# Redesigning a minibinder for an Owenweeksia response regulator

The target is a response regulator from Owenweeksia hongkongensis containing a CheY-like receiver domain and an HTH DNA-binding domain; the sequence here may cover just one domain.

Target sequence: MKIMLVDDKDISNFIMRKFIEIRKPDATVKEFTDPAEAFNGINDFNPDIIFLDLNMPIMNGWQFLDKMLTDKLSQKVAILTSSTSNEDMEKSKSYGNVVNFYVKPLTPDELARVFADLNTQS

Starting binder: SLYSAVEPLFLLYVETGNEEVFNDGAELLREIDSYEENGEEGDKKAYRKLKKKSKKLKKKVKKLKAQQ

In silico complex, binder last:
Amino acid sequence: MKIMLVDDKDISNFIMRKFIEIRKPDATVKEFTDPAEAFNGINDFNPDIIFLDLNMPIMNGWQFLDKMLTDKLSQKVAILTSSTSNEDMEKSKSYGNVVNFYVKPLTPDELARVFADLNTQS
Amino acid sequence: SLYSAVEPLFLLYVETGNEEVFNDGAELLREIDSYEENGEEGDKKAYRKLKKKSKKLKKKVKKLKAQQ
Repeated sequence: MKIMLVDDKDISNFIMRKFIEIRKPDATVKEFTDPAEAFNGINDFNPDIIFLDLNMPIMNGWQFLDKMLTDKLSQKVAILTSSTSNEDMEKSKSYGNVVNFYVKPLTPDELARVFADLNTQS
Repeated sequence: SLYSAVEPLFLLYVETGNEEVFNDGAELLREIDSYEENGEEGDKKAYRKLKKKSKKLKKKVKKLKAQQ
């Protein structure tokens, strides 16, 4: 399983990598603090899921998702953000490739649920 | 740094399943994020409070590891 982590805060990516090591120790993880670099790597890496923060400088998570739509990229995205806004949650539903919306930090149990859902959809 | 206790807290949660240290780490992260987003960076009193909390949590992790 290939997992992409996109968050401008290193500590958020670190926490996620440690939780992934528990629940999916054989997963290949690529971490990015620069969303433009992450985006340019999607085709070569072809992740099974992208964990995407919304609040990033220069290119925010919404711009990342919009650019995925423009380029017809259908990789699954789980939003993982500090935002508790109902507006953000409702907006996320308009993106067909967004499979979940989570508030940071994601618990190991929530992460196990994400992987279980991916297996039933494959 | 303000984040110095975050890694040890979550690693201890991973090792032991102790939900208290998970909640400690999550709370600290939210407080640091609020401090940085609200433009409080020039507020030395707020910074010192967060740094003291981070040091206290590091000591808590050390104490809990000794009880293993």

Nothing here has been measured at the bench: all structures and all changes in binding are computed predictions.

## Variant 1: F10M, F22H and D33H

Replacing F10 in the binder's first helix with methionine, and F22 and D33 in its second with histidines, is predicted to diminish binding. Neither this variant nor the starting design has a dependable placement on the target, so there are no contacts to compare. Losing two phenyl rings may cost useful hydrophobic surface. The starting design remains the incumbent, the best so far, on which each new variant is built.

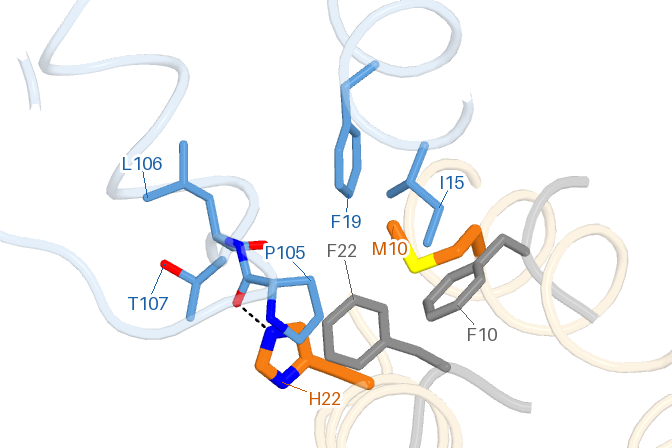
Binder replacements F22H and F10M by target I15, F19, P105, L106 and T107, with old side chains in gray, new ones in orange and target residues in blue. In every panel, a dashed line is a polar contact in that particular model; a bond that most other predictions lack is treated as absent in the text.

## Variant 2: F10R, L29Y and D33E

With F10R in the first helix and L29Y and D33E in the second, predicted affinity is lower. Arginine puts a charge where a nonpolar ring was, tyrosine adds bulk, and glutamate lengthens an acid. The binding mode is still uncertain, and no single replacement can be blamed.

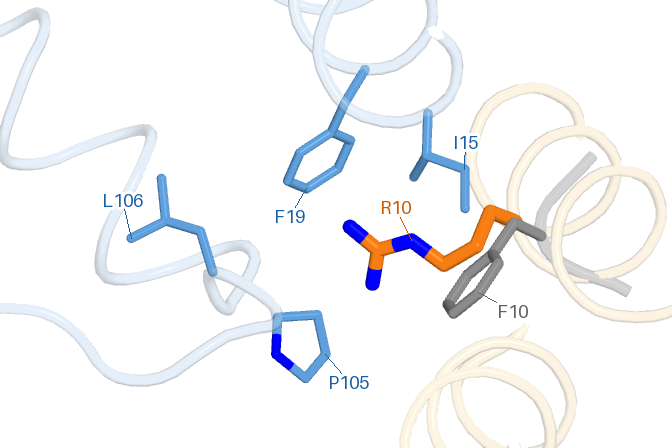
Binder F10R with target I15, F19, P105 and L106.

## Variant 3: E7I

E7I leaves predicted affinity essentially unchanged. It trades an acid in the binder's first helix for a branched hydrocarbon, but the model cannot place the binder reliably with either. Simply removing this charge seems insufficient, and the incumbent stays.

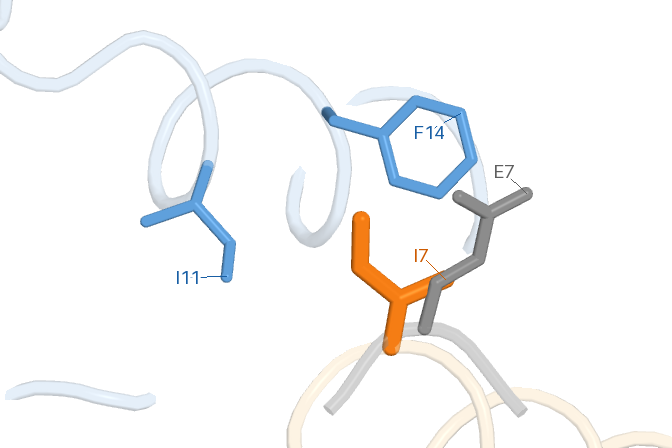
Binder E7I beside target I11 and F14.

## Variant 4: V6I, F10W and E37I

Together, V6I, F10W and E37I are predicted to diminish binding. The first two enlarge nonpolar side chains in the binder's first helix, while the third makes an acidic position in the second helix oily. Extra hydrophobic bulk generally pays only where it fits, though no trustworthy contacts show what goes amiss here.

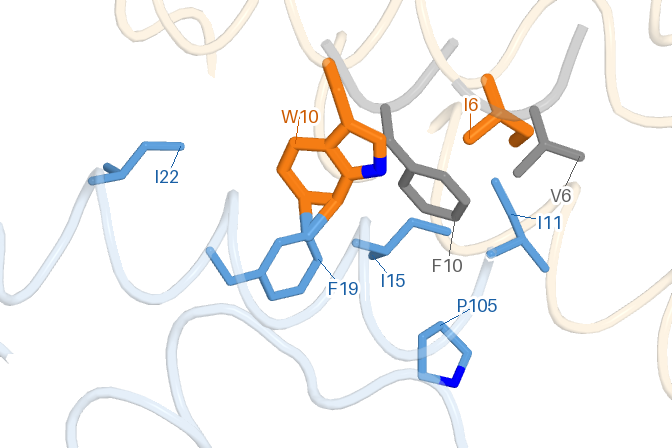
Binder F10W and V6I with target I11, I15, F19, I22 and P105.

## Variant 5: V14L

Predicted affinity holds about steady with V14L. Leucine reaches farther than valine and usually suits a helix better, yet this first-helix replacement leaves the binder's position unresolved. The incumbent keeps its valine.

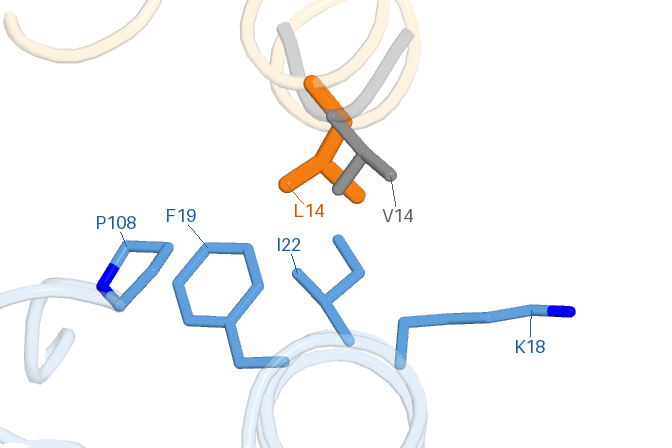
Binder V14L near target K18, F19, I22 and P108.

## Variant 6: E40Y

E40Y makes no appreciable difference to predicted binding and is not kept. The position lies in a loop after the binder's second helix. Indifference to so different a side chain would fit a residue that faces solvent, but the complex is too uncertain to establish that.

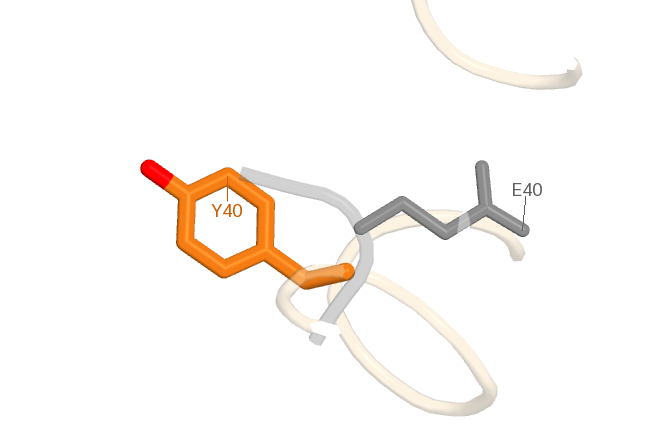
Binder E40Y, with no target residue near enough to be drawn.

## Variant 7: D33E

On its own, D33E leaves predicted affinity about level with the incumbent's. Where the aspartate had no reliable contacts, the longer glutamate rests against target K9 and forms a salt bridge with target K104. An acid is a natural partner for these loop lysines, but the defined contacts bring no clear advantage, so binder D33 stays.

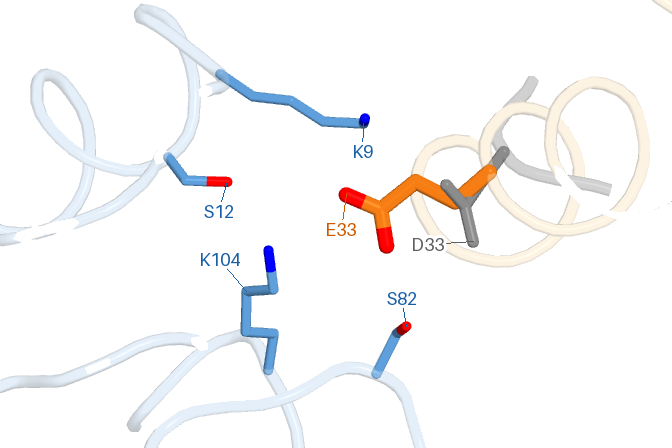
Binder D33E among target K9, S12, S82 and K104.

## Variant 8: A26V

A26V, in the binder's second helix, is predicted to diminish binding. There are no dependable contacts to explain why. Valine is bulkier than alanine and less comfortable in a helix, so crowding and a less stable helix are both plausible.

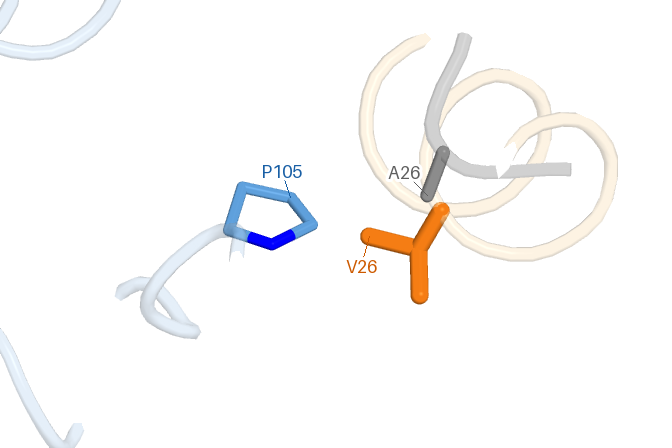
Binder A26V next to target P105.

## Variant 9: Y13L

Predicted affinity falls with Y13L. This first-helix replacement removes both an aromatic ring and a hydroxyl group. Something about tyrosine appears useful, perhaps its broad packing surface, although neither version has a settled position on the target.

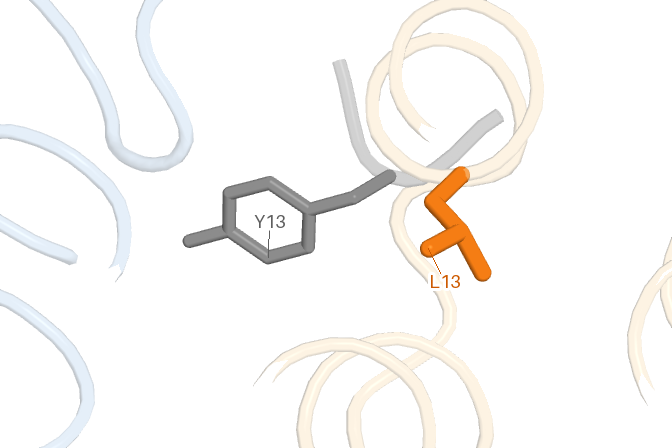
Binder Y13L, with the old binder overlaid on the new pose and no target residue within drawing range.

## Variant 10: Y13F, V14S and A26N

Combining Y13F, V14S and A26N lowers predicted affinity. The binder keeps a ring at position 13, while small nonpolar residues in both helices turn polar. Such groups can be costly to bury without hydrogen-bond partners, but with the interface undefined, that remains a guess.

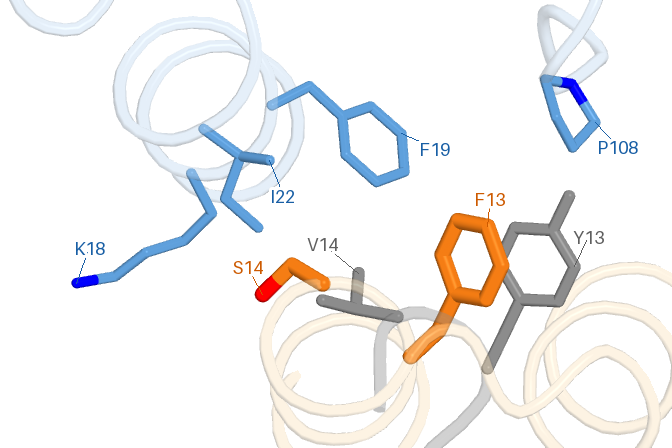
Binder Y13F and V14S with target K18, F19, I22 and P108.

## Variant 11: Y13L, V14M and D33Y

The trio Y13L, V14M and D33Y is predicted to diminish binding. Y13L has already had that effect alone, and adding a flexible methionine beside it and a ring in place of the second-helix acid does not rescue it. No credible arrangement emerges to reveal their separate roles.

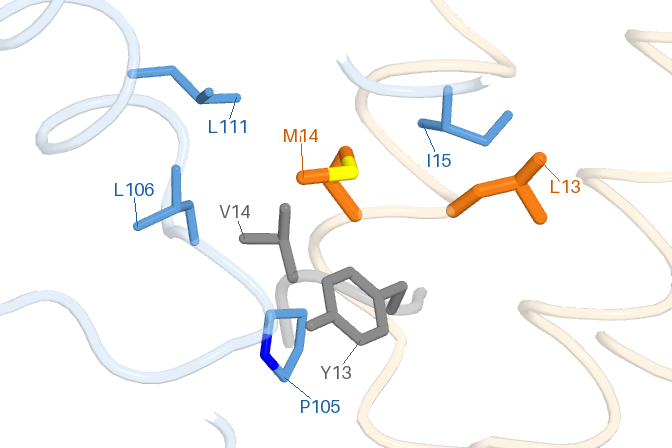
Binder V14M and Y13L with target I15, P105, L106 and L111, the old binder superimposed on the new pose.

## Variant 12: V6I, F10L and V14W

Predicted affinity is lower for V6I, F10L and V14W. These replacements keep a stripe of the binder's first helix hydrophobic but reshape it, removing the ring at position 10 and adding a larger one at 14. Shape may matter as much as oiliness, though reliable contacts are again lacking.

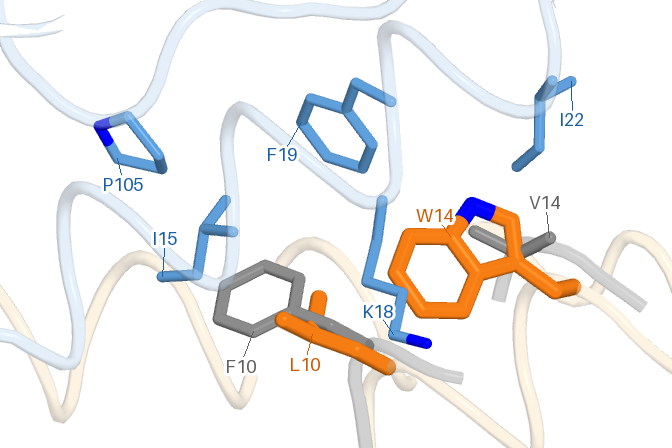
Binder V14W and F10L near target I15, K18, F19, I22 and P105.

## Variant 13: F22K, L29H and E36I

F22K, L29H and E36I, all in the binder's second helix, together weaken predicted binding. Two hydrophobic side chains become charged or polar, and an acid becomes nonpolar. This could erode a packing surface, but the model offers no firm interface on which to test the idea.

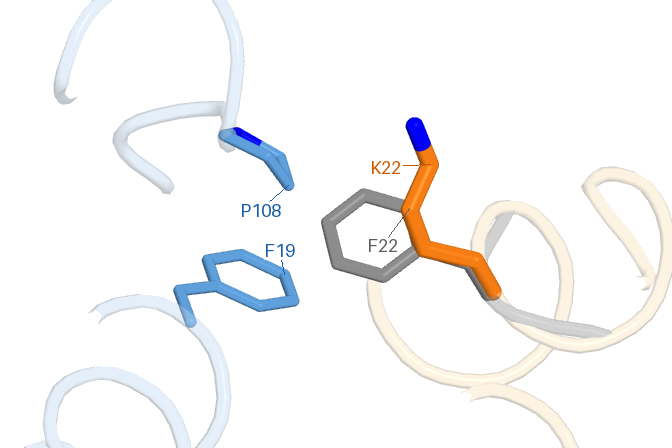
Binder F22K by target F19 and P108, with the old binder laid over the new pose.

## Variant 14: F10N

F10N is predicted to diminish binding. Earlier replacements of binder F10 all came in combinations, so this one isolates the position. The placement remains doubtful, but the result suggests that a small polar amide cannot stand in for a large nonpolar ring.

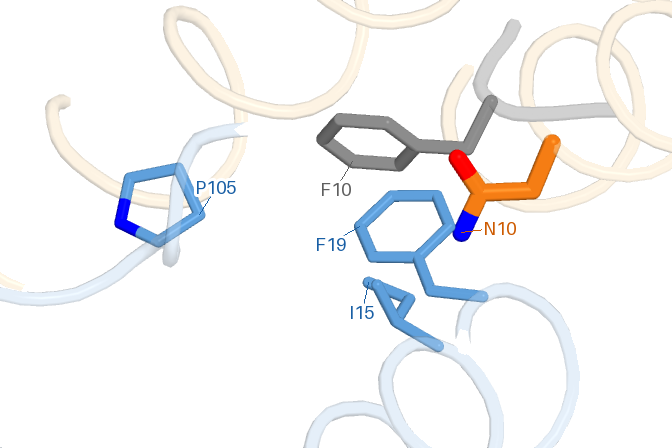
Binder F10N with target I15, F19 and P105.

## Variant 15: E7K

E7K is predicted to boost binding, and the variant becomes the incumbent. The binder now takes a defined position, with its K7 lying against I11 and F14 in a target helix.

Lysine's long hydrocarbon stem can cover nonpolar residues while its charged tip stays in water. Since isoleucine made no real difference here, the gain probably involves more than losing the acid or adding grease. Reach or positive charge could be responsible, although K7 shows no salt bridge to the target.

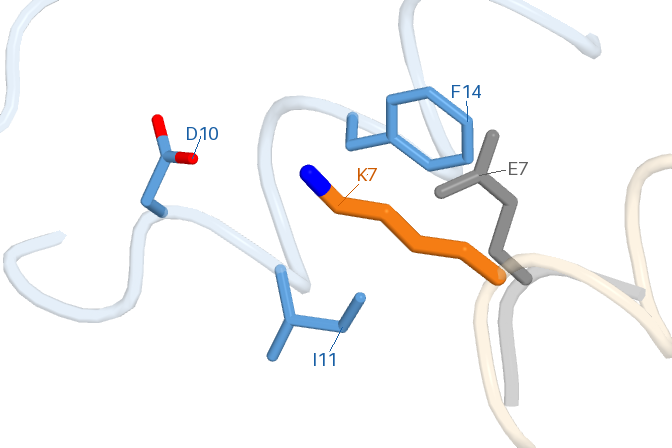
Binder E7K alongside target D10, I11 and F14.

## Variant 16: L11E, E36I and E37D

Adding L11E, E36I and E37D makes predicted affinity much higher, and all three join K7 in the new incumbent.

In the first helix, binder L11 touched target F14 and K18, whereas E11 retains only F14. In the second, position 36 just grazes target K9 as either glutamate or isoleucine. Binder E37 hydrogen-bonded to target S82, while the shorter D37 makes a salt bridge with target K9 and sits against target N55.

Unchanged residues shift too. Binder L29 now meets target P105, and binder R30 gains a hydrogen bond to the backbone of target K104. Binder D33 gives up its salt bridge to target K9 and packs against it instead. The second helix seems better seated on the target's loops, but the gain cannot be assigned to one replacement.

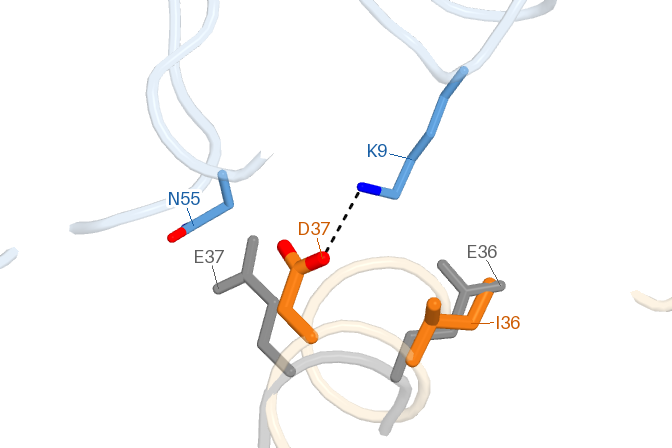
Binder E37D and E36I with target K9 and N55, the old binder overlaid on the new pose.

## Variant 17: F10Y

Predicted affinity drops with F10Y, so the incumbent stands. Binder F10 nestles against target I15, F19 and P105, while tyrosine keeps I15 and F19 but loses the proline. The extra hydroxyl probably fits poorly in this nonpolar patch and shifts the ring. That reading agrees with F10N, which also brought polarity to the position.

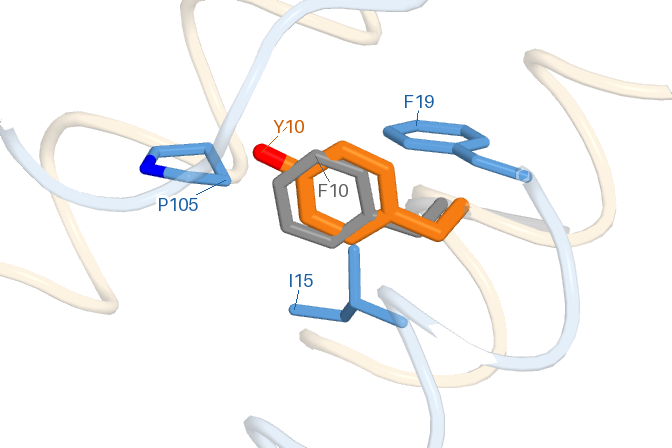
Binder F10Y against target I15, F19 and P105.

## Variant 18: F10I, A26G and R30Y

F10I, A26G and R30Y are predicted to diminish binding sharply and are not kept. Binder I10 still meets target I15 and F19 but no longer reaches P105. Binder A26 packed against that same proline, which glycine hardly brushes. Binder Y30 rests on target S82, giving up arginine's contact with target V103 and its hydrogen bond to the K104 backbone.

All three replacements loosen the hold on one short stretch of the target, which may explain the size of the loss. Glycine may also destabilize the second helix.

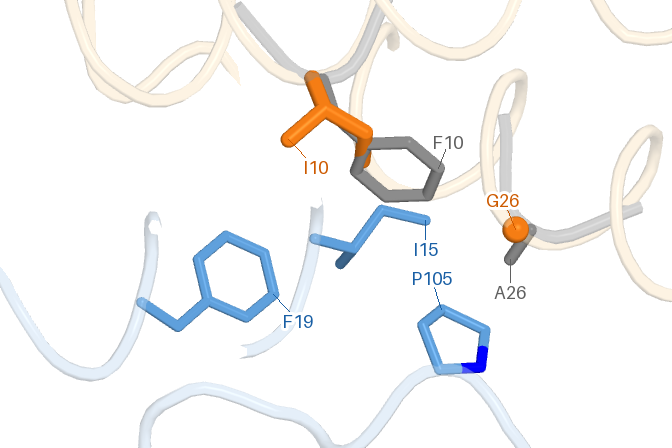
Binder F10I and A26G with target I15, F19 and P105.

## What the predictions favor

The best design overall is variant 16, carrying E7K, L11E, E36I and E37D. Its interface is modelled with confidence, and its predicted affinity is far above the starting design's.

Final binder: SLYSAVKPLFELYVETGNEEVFNDGAELLREIDSYIDNGEEGDKKAYRKLKKKSKKLKKKVKKLKAQQ

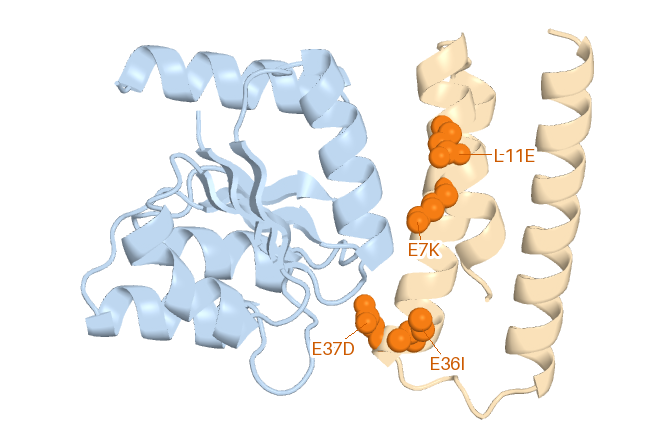
The final complex, with the target in pale blue, the binder in pale orange and side chains that differ from the start as orange spheres.

The predictions favor a hydrophobic center with charged partners at the edge. Binder F10 bridges target I15, F19 and P105, and phenylalanine outperforms both isolated alternatives. Around it, binder Y13, V14 and F22 also cover target F19, extending to P108, I22 and T107 respectively. Binder F22, A26 and L29 cluster on target P105, where position 26 prefers alanine to valine.

At one edge, binder Y3, V6 and K7 cover target I11, while K7 and E11 lie on target F14. Lysine is the preferred residue of those tried at position 7. At the other edge, the target's loops suit polar side chains. Binder R30 hydrogen-bonds to the backbone of target K104, binder D33 pairs with that lysine and hydrogen-bonds to target S82, and binder D37 pairs with target K9.

The predictions argue against polar groups at binder position 10, leucine at 13, and combinations that pull away from target V103 through P105. Extra hydrophobic bulk alone brings no predicted gain. They favor keeping the binder's aromatic rings on the nonpolar patch, a small side chain at 26, arginine at 30, and acids facing the target's loop lysines.